Mutating a minibinder against a DUF4222 domain

The target was a DUF4222 domain-containing protein from Enterobacteriaceae.

Target sequence: MFSMNDFPDPGHCYQDDRGVRITVINVEDKRVVFMREGYPYLCMRPLHNFLAKFRKITEEKSNSAARPM

Starting minibinder: SLLTKDDRRFVALAERFERKAKAGLVTREDAKEMRRIVERHLEKKDKADPDMPPPVPIAAVDVLRVLQRVEKELANQ

Predicted starting complex, target first:
């Protein structure tokens, strides 16, 4: 089920079905290290559980005409 | 800080292991014990809130890196 294309990307944002946003920092020993938006502490989840709950998102969705600059 | 008493105890054990590893004094038994300690600690975190895991100390990331390196070195003996 898992492929290298599904491997969590460091520095990229992910979101779960509740809308919780996280940024992946690294994958270490089959655990995803990440930081939750607005939460200044590290979190970890086993890789399988992370991939089951989180989907990669793009910040480009906020590229509406109302964006400053 | 959101670090619990369990986190602080874990950090002390992890830092002790890392000092031992830096000194070249880690045995196979030390590595097995530290592996069990870190896995148990992280499993507690996973079970506490499956939807939003509580914070882990930075030492958990650090000790996993050191453990993987030491375990690889010991396996090559």
């Amino acid at each position: 089920m898992f492929s290298m294309n599904d491997f969590p990307d460091p520095g990229h944002c992910y979101q779960d079905d509740r809308g919780v946003r996280i940024t992946v920092i690294n994958v270490e020993d089959k655990r995803v290290v990440f930081m939750r938006e607005g939460y200044p502490y590290l979190c970890m989840r086993p890789l399988h559980n992370f991939l089951a709950k989180f989907r990669k998102i793009t910040e480009e969705k906020s590229n509406s005409a109302a964006r400053p600059m | 800080s959101l670090l619990t008493k369990d986190d602080r105890r874990f950090v002390a054990l992890a830092e002790r292991f890392e000092r031992k590893a830096k000194a070249g004094l880690v045995t196979r038994e030390d590595a097995k014990e530290m592996r069990r300690i870190v896995e148990r600690h992280l499993e507690k975190k996973d079970k506490a809130d499956p939807d939003m895991p509580p914070p882990v100390p930075i030492a958990a990331v650090d000790v996993l890196r050191v453990l993987q390196r030491v375990e690889k070195e010991l396996a090559n003996q």

All structures and effects on binding came from predicted complexes and their interface scores, not from measurement.

The first mutant was R65P, in the binder's third helix, where the arginine formed a salt bridge with target E28. It was far inferior to the starting design by the score, and no reliable complex was predicted. Proline removes the charge and lacks a helical backbone hydrogen bond, and either may have mattered.

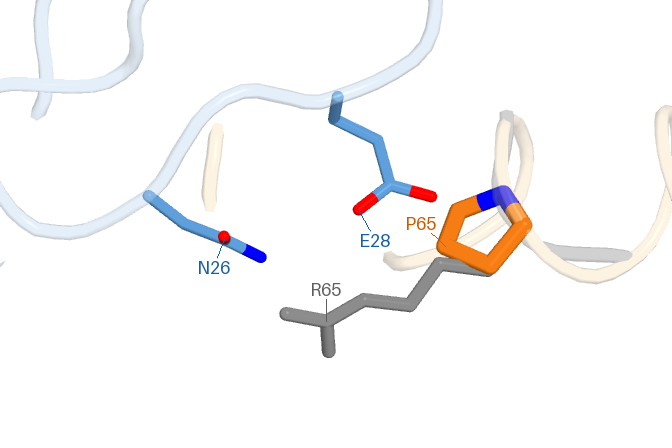
R65P laid onto the earlier pose near target N26 and E28, with the old side chain gray, the new one orange and target residues blue. Throughout, dashed lines are the polar contacts of just the one model drawn; the text goes by what most predictions agree on, which may be fewer bonds.

L42E/R65S changed the same arginine along with binder L42, which lay in the second helix against target R31 and M44. The pair was expected to hurt greatly. Its placement was uncertain, and the lost hydrophobic contact could not be separated from the lost salt bridge.

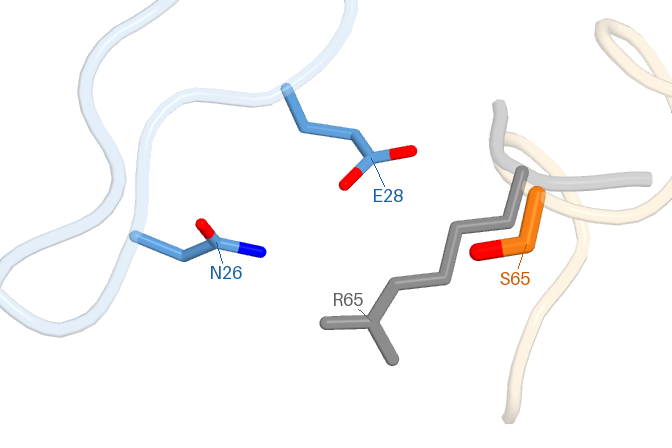
R65S laid onto the earlier pose near target N26 and E28.

In P53W/Q68H, the binder's loop proline had touched target R45, and its third-helix glutamine had touched target D29. This was a much poorer predicted binder. With no trustworthy pose, neither mutation could be singled out.

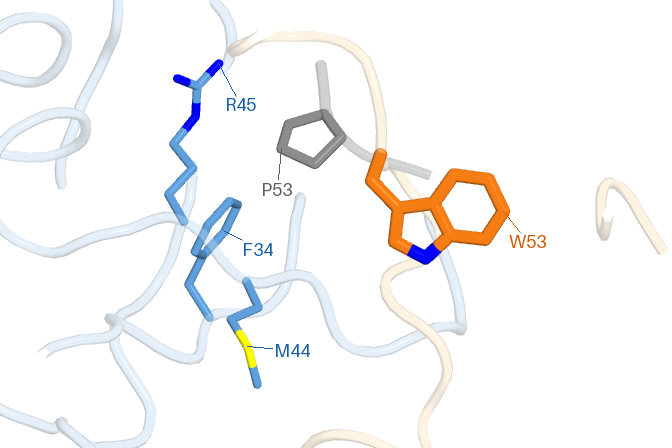
P53W with target F34, M44 and R45.

P53Y changed only the proline beside target R45. It was computed to be strongly unfavorable, again without a dependable complex. In this sequence, the loop may have needed proline's rigidity or lacked room for an aromatic ring.

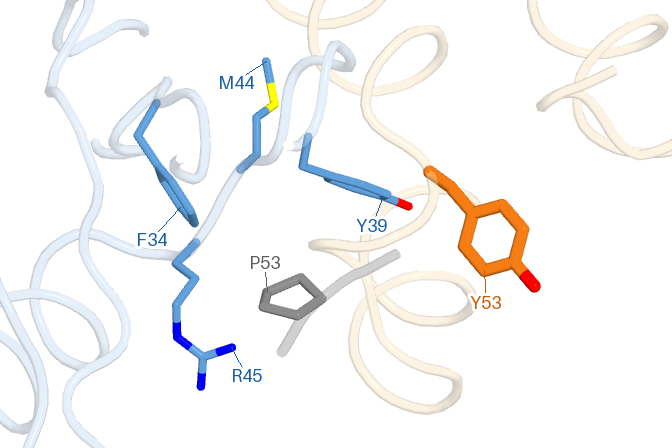
P53Y laid onto the earlier pose near target F34, Y39, M44 and R45.

L42N put a small polar residue in place of the binder leucine that met target R31 and M44. Predicted binding was about unchanged, and the starting design remained the current lead. The asparagine reached only R31. Binder Q68 gained a hydrogen bond to the target D29 backbone while binder R65 lost its salt bridge, so gains and losses may have balanced.

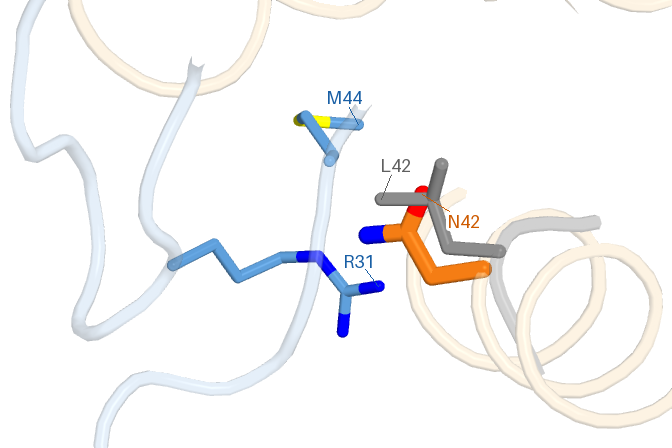
L42N with target R31 and M44.

P50K altered a binder loop residue whose backbone hydrogen-bonded to target R45. The score hardly moved, and the mutation was not kept. Lysine preserved that bond and added a backbone bond to target K53. Such contacts need no particular side chain, which may explain the tolerance.

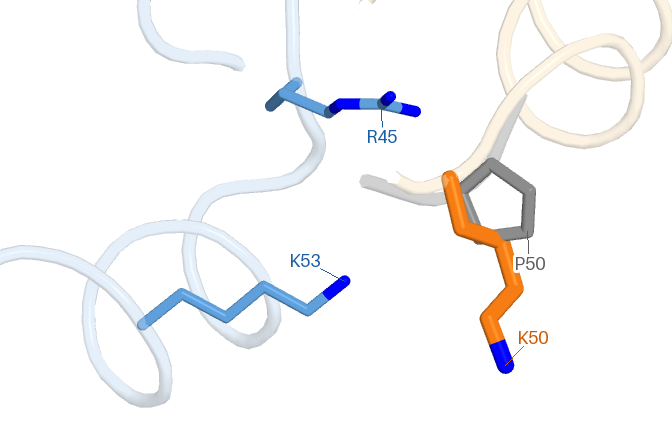
P50K with target R45 and K53.

E39Y/D51W replaced two binder acids. E39, in the second helix, paired with target R31 but sat near the like-charged D29, while D51, in the loop, formed salt bridges with target R18 and K53. The mutant was expected to be a weaker binder. Its pose was unreliable, but removing acids that faced basic residues was a plausible cause.

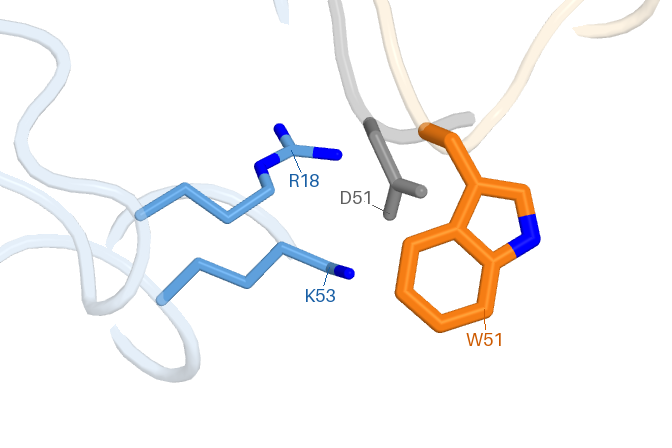
D51W with target R18 and K53.

I58Q changed a third-helix residue that rested against target L42. It was superior by the score and became the current lead. Glutamine still touched that leucine, and binder D51 lost its salt bridge to target R18, so the contacts did not explain the gain.

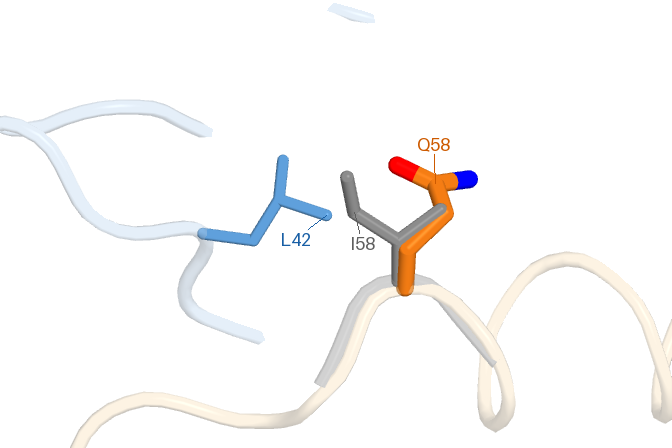
I58Q with target L42.

Next, E39Y alone replaced the binder glutamate lying between target R31 and D29. It was computed to be unfavorable relative to the current lead. Tyrosine hydrogen-bonded to D29 and removed the charge repulsion, but this apparently did not repay the lost salt bridge with R31.

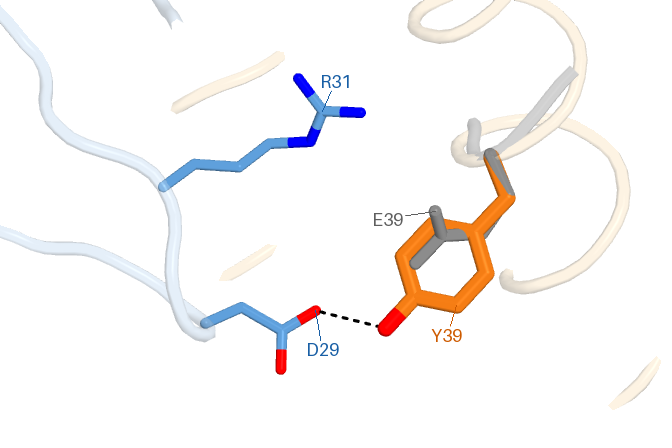
E39Y with target D29 and R31.

M52Y/V56W enlarged two binder loop residues. M52 contacted target V20, F34 and R36, while V56 nestled against target L42, C43 and M44 and shared a backbone hydrogen bond with that leucine. The result was a far poorer predicted binder with no credible pose. One or both rings may have been too bulky.

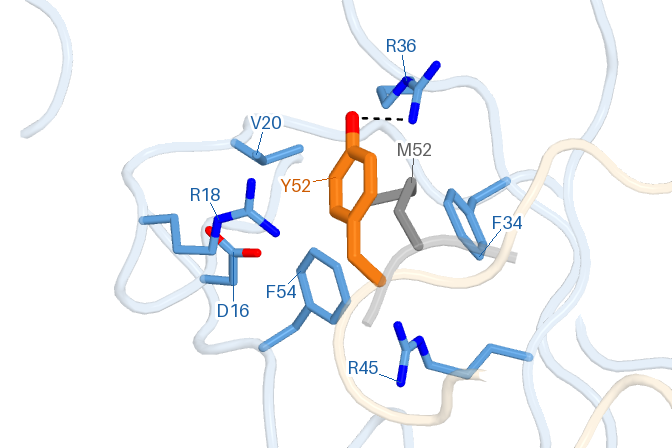
M52Y with target D16, R18, V20, F34, R36, R45 and F54.

V56E introduced a charge at the binder valine that covered target L42, C43 and M44. It was expected to hurt. The backbone bond survived, but the side chain met only M44, and binder E39 lost its salt bridge. Despite new hydrogen bonds elsewhere, glutamate probably suited this largely nonpolar patch less well than valine.

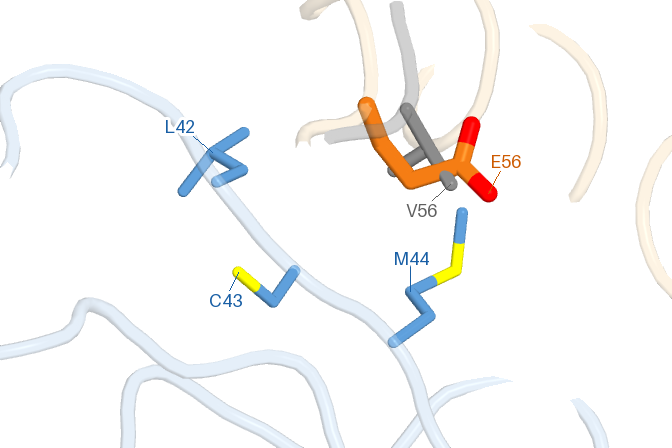
V56E with target L42, C43 and M44.

L2Y changed a leucine near the binder's N-terminus that touched target Y39 and Y41. This was a better predicted binder, and it joined I58Q in the current lead. The new tyrosine contacted only Y41. A favorable meeting of aromatic rings was possible, though the contacts alone did not establish it.

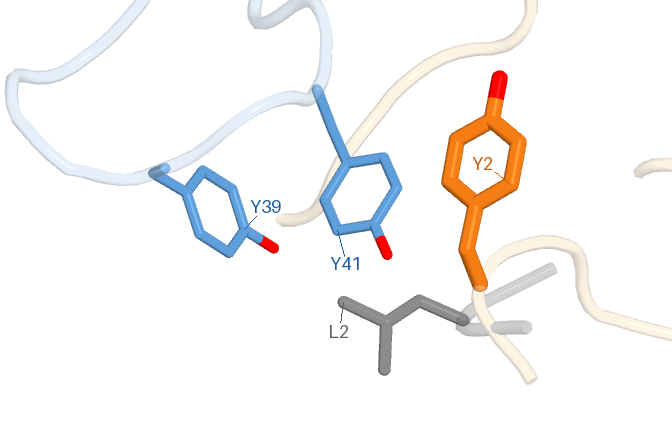
L2Y with target Y39 and Y41.

L42N/P53Y combined two earlier mutations, at the binder leucine beside target R31 and M44 and the binder proline beside target R45. The mutant was expected to be a stronger binder, and both mutations entered the current lead. Binder N42 touched R31, while binder Y53 hydrogen-bonded to target D16 and settled among V20, F34, R36, C43, R45 and F54. Tyrosine suits such a site, offering a ring to nonpolar groups and arginine stems and a hydroxyl to the acid. Nearby, binder M52 left target V20, and the backbone bond to target R45 passed from binder P50 to D46. Yet neither mutation had helped the starting design alone, so the gain probably depended on their combination or on the L2Y/I58Q background.

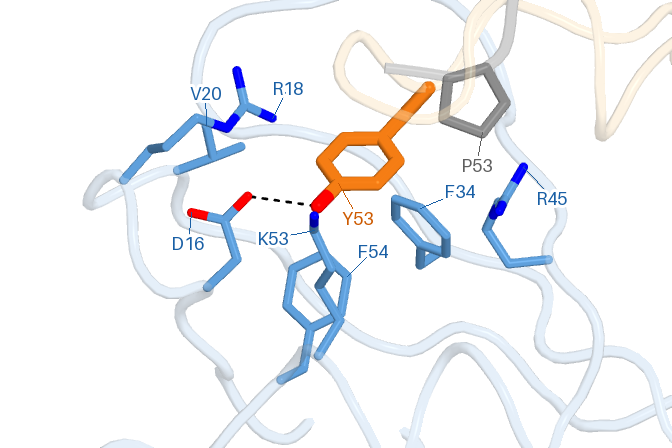
P53Y with target D16, R18, V20, F34, R45, K53 and F54.

L64R replaced a third-helix leucine lying against target E28, D29 and M44. Despite the neighboring acids, it was computed to be highly unfavorable. Arginine hydrogen-bonded to the E28 backbone and still touched M44, but it formed no salt bridge and lost D29, and binder Y53 lost some contact with target D16. The site seemed to prefer a compact hydrophobic side chain.

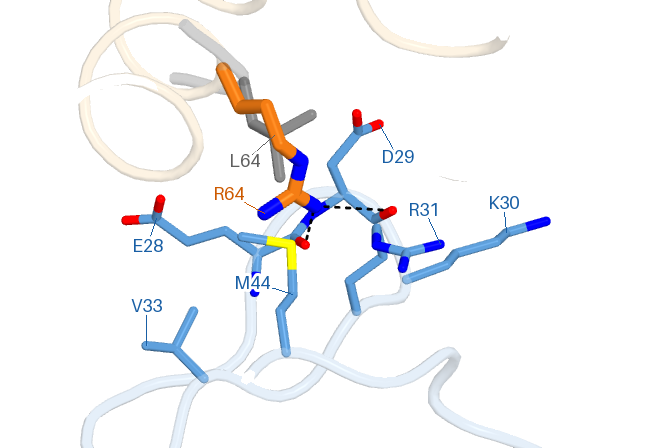
L64R with target E28, D29, K30, R31, V33 and M44.

R65K kept the positive charge at a binder position that by then only grazed target E28. It proved far inferior by the score. Lysine lay against E28, and binder D51 gained contact with target R18, so the contacts gave no clear reason. Charge alone was apparently not enough to replace arginine.

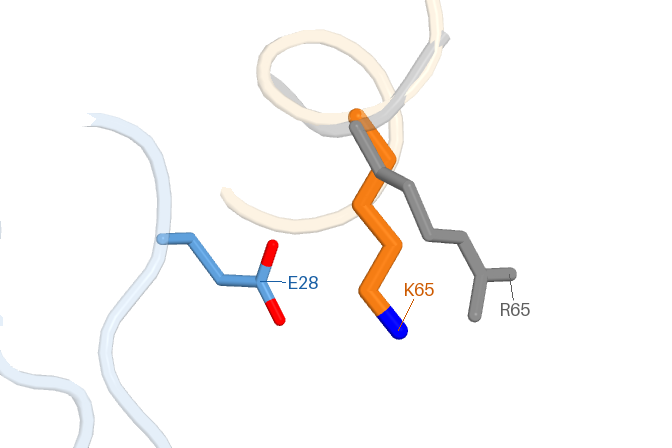
R65K with target E28.

Q58H/V61S changed two third-helix residues, a glutamine that brushed target L42 and a valine that touched target V33. It was expected to be a much weaker binder, and its position on the target was unresolved. Serine may have given up useful hydrophobic contact, but the histidine could also have been responsible.

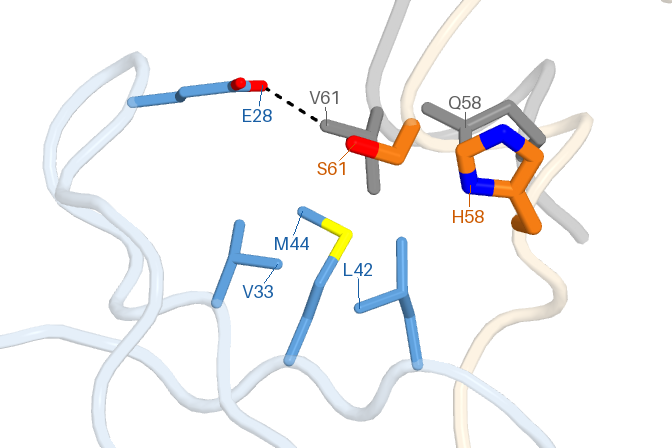
Q58H/V61S with target E28, V33, L42 and M44.

N42Y/P55M altered the binder asparagine beside target R31 and the loop proline resting on target Y39 and Y41. The pair was expected to hurt badly. Binder Y42 reached both R31 and M44, and binder P54 gained a backbone bond to M44. However, binder M55 kept only Y41, binder Y53 lost target C43, and binder E39 again approached the like-charged target D29. The loop may have been seated less well, though neither mutation was tested alone.

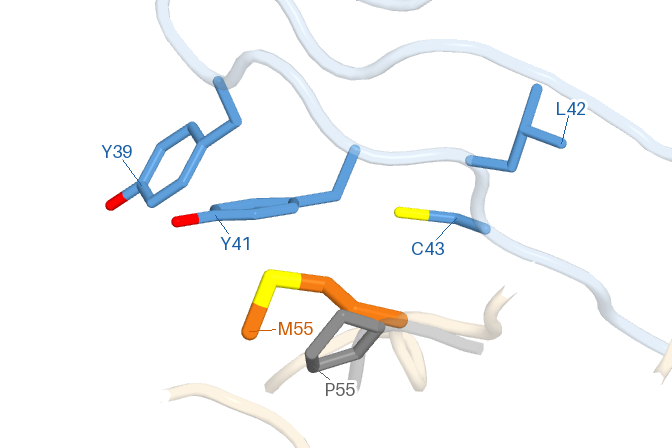
P55M with target Y39, Y41, L42 and C43.

M52Q changed a binder loop residue whose backbone now hydrogen-bonded to target R36. It was about equal by the score and was not adopted. Glutamine made only faint contact with R36, suggesting that this position mattered little once binder Y53 occupied the neighboring site.

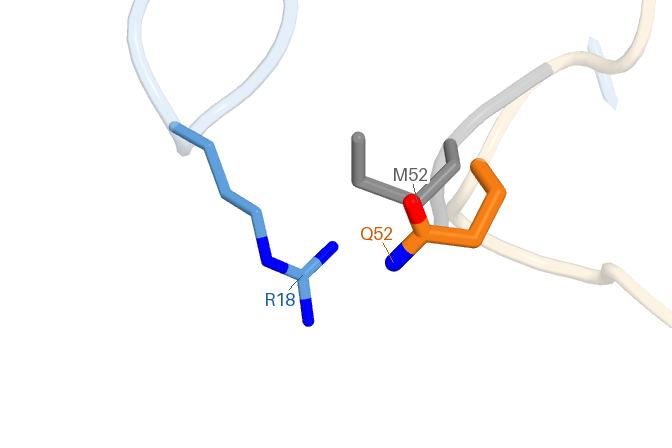
M52Q with target R18.

The best design overall was therefore L2Y/L42N/P53Y/I58Q, a far better predicted binder than the start, with a confidently modelled interface.

Final sequence: SYLTKDDRRFVALAERFERKAKAGLVTREDAKEMRRIVERHNEKKDKADPDMYPPVPQAAVDVLRVLQRVEKELANQ

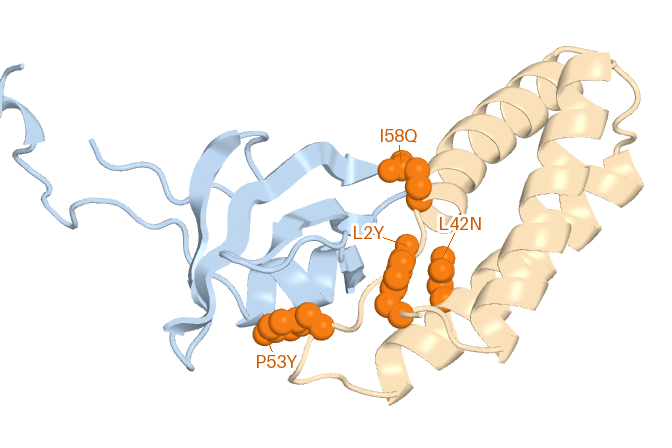
The final complex, with the target pale blue, the binder pale orange and the side chains that differ from the start as orange spheres.

The predictions favored a binder whose loop lay across the target's strands. Tyrosine at binder position 53 filled the site around target D16, V20, F34 and R45, but was favorable only in a design that also carried Y2, N42 and Q58. Beside it, binder P55 rested on target Y39 and Y41, binder Y2 also met Y41, and the small hydrophobic binder V56 covered target L42 to M44 while pairing backbones with it. In the third helix, the models favored keeping nonpolar V61 against target V33, L64 against target M44, and arginine at position 65.

Complementary charges surrounded this core, with binder R35 facing target D29, binder D46 facing target R31 and R45, and binder D51 facing target K53. Binder positions 50 and 52 each tolerated a polar replacement. The predictions argued against glutamate at 56, arginine at 64, tyrosine at 39, and proline or even lysine at 65, and they gave no support to tryptophan in the central loop.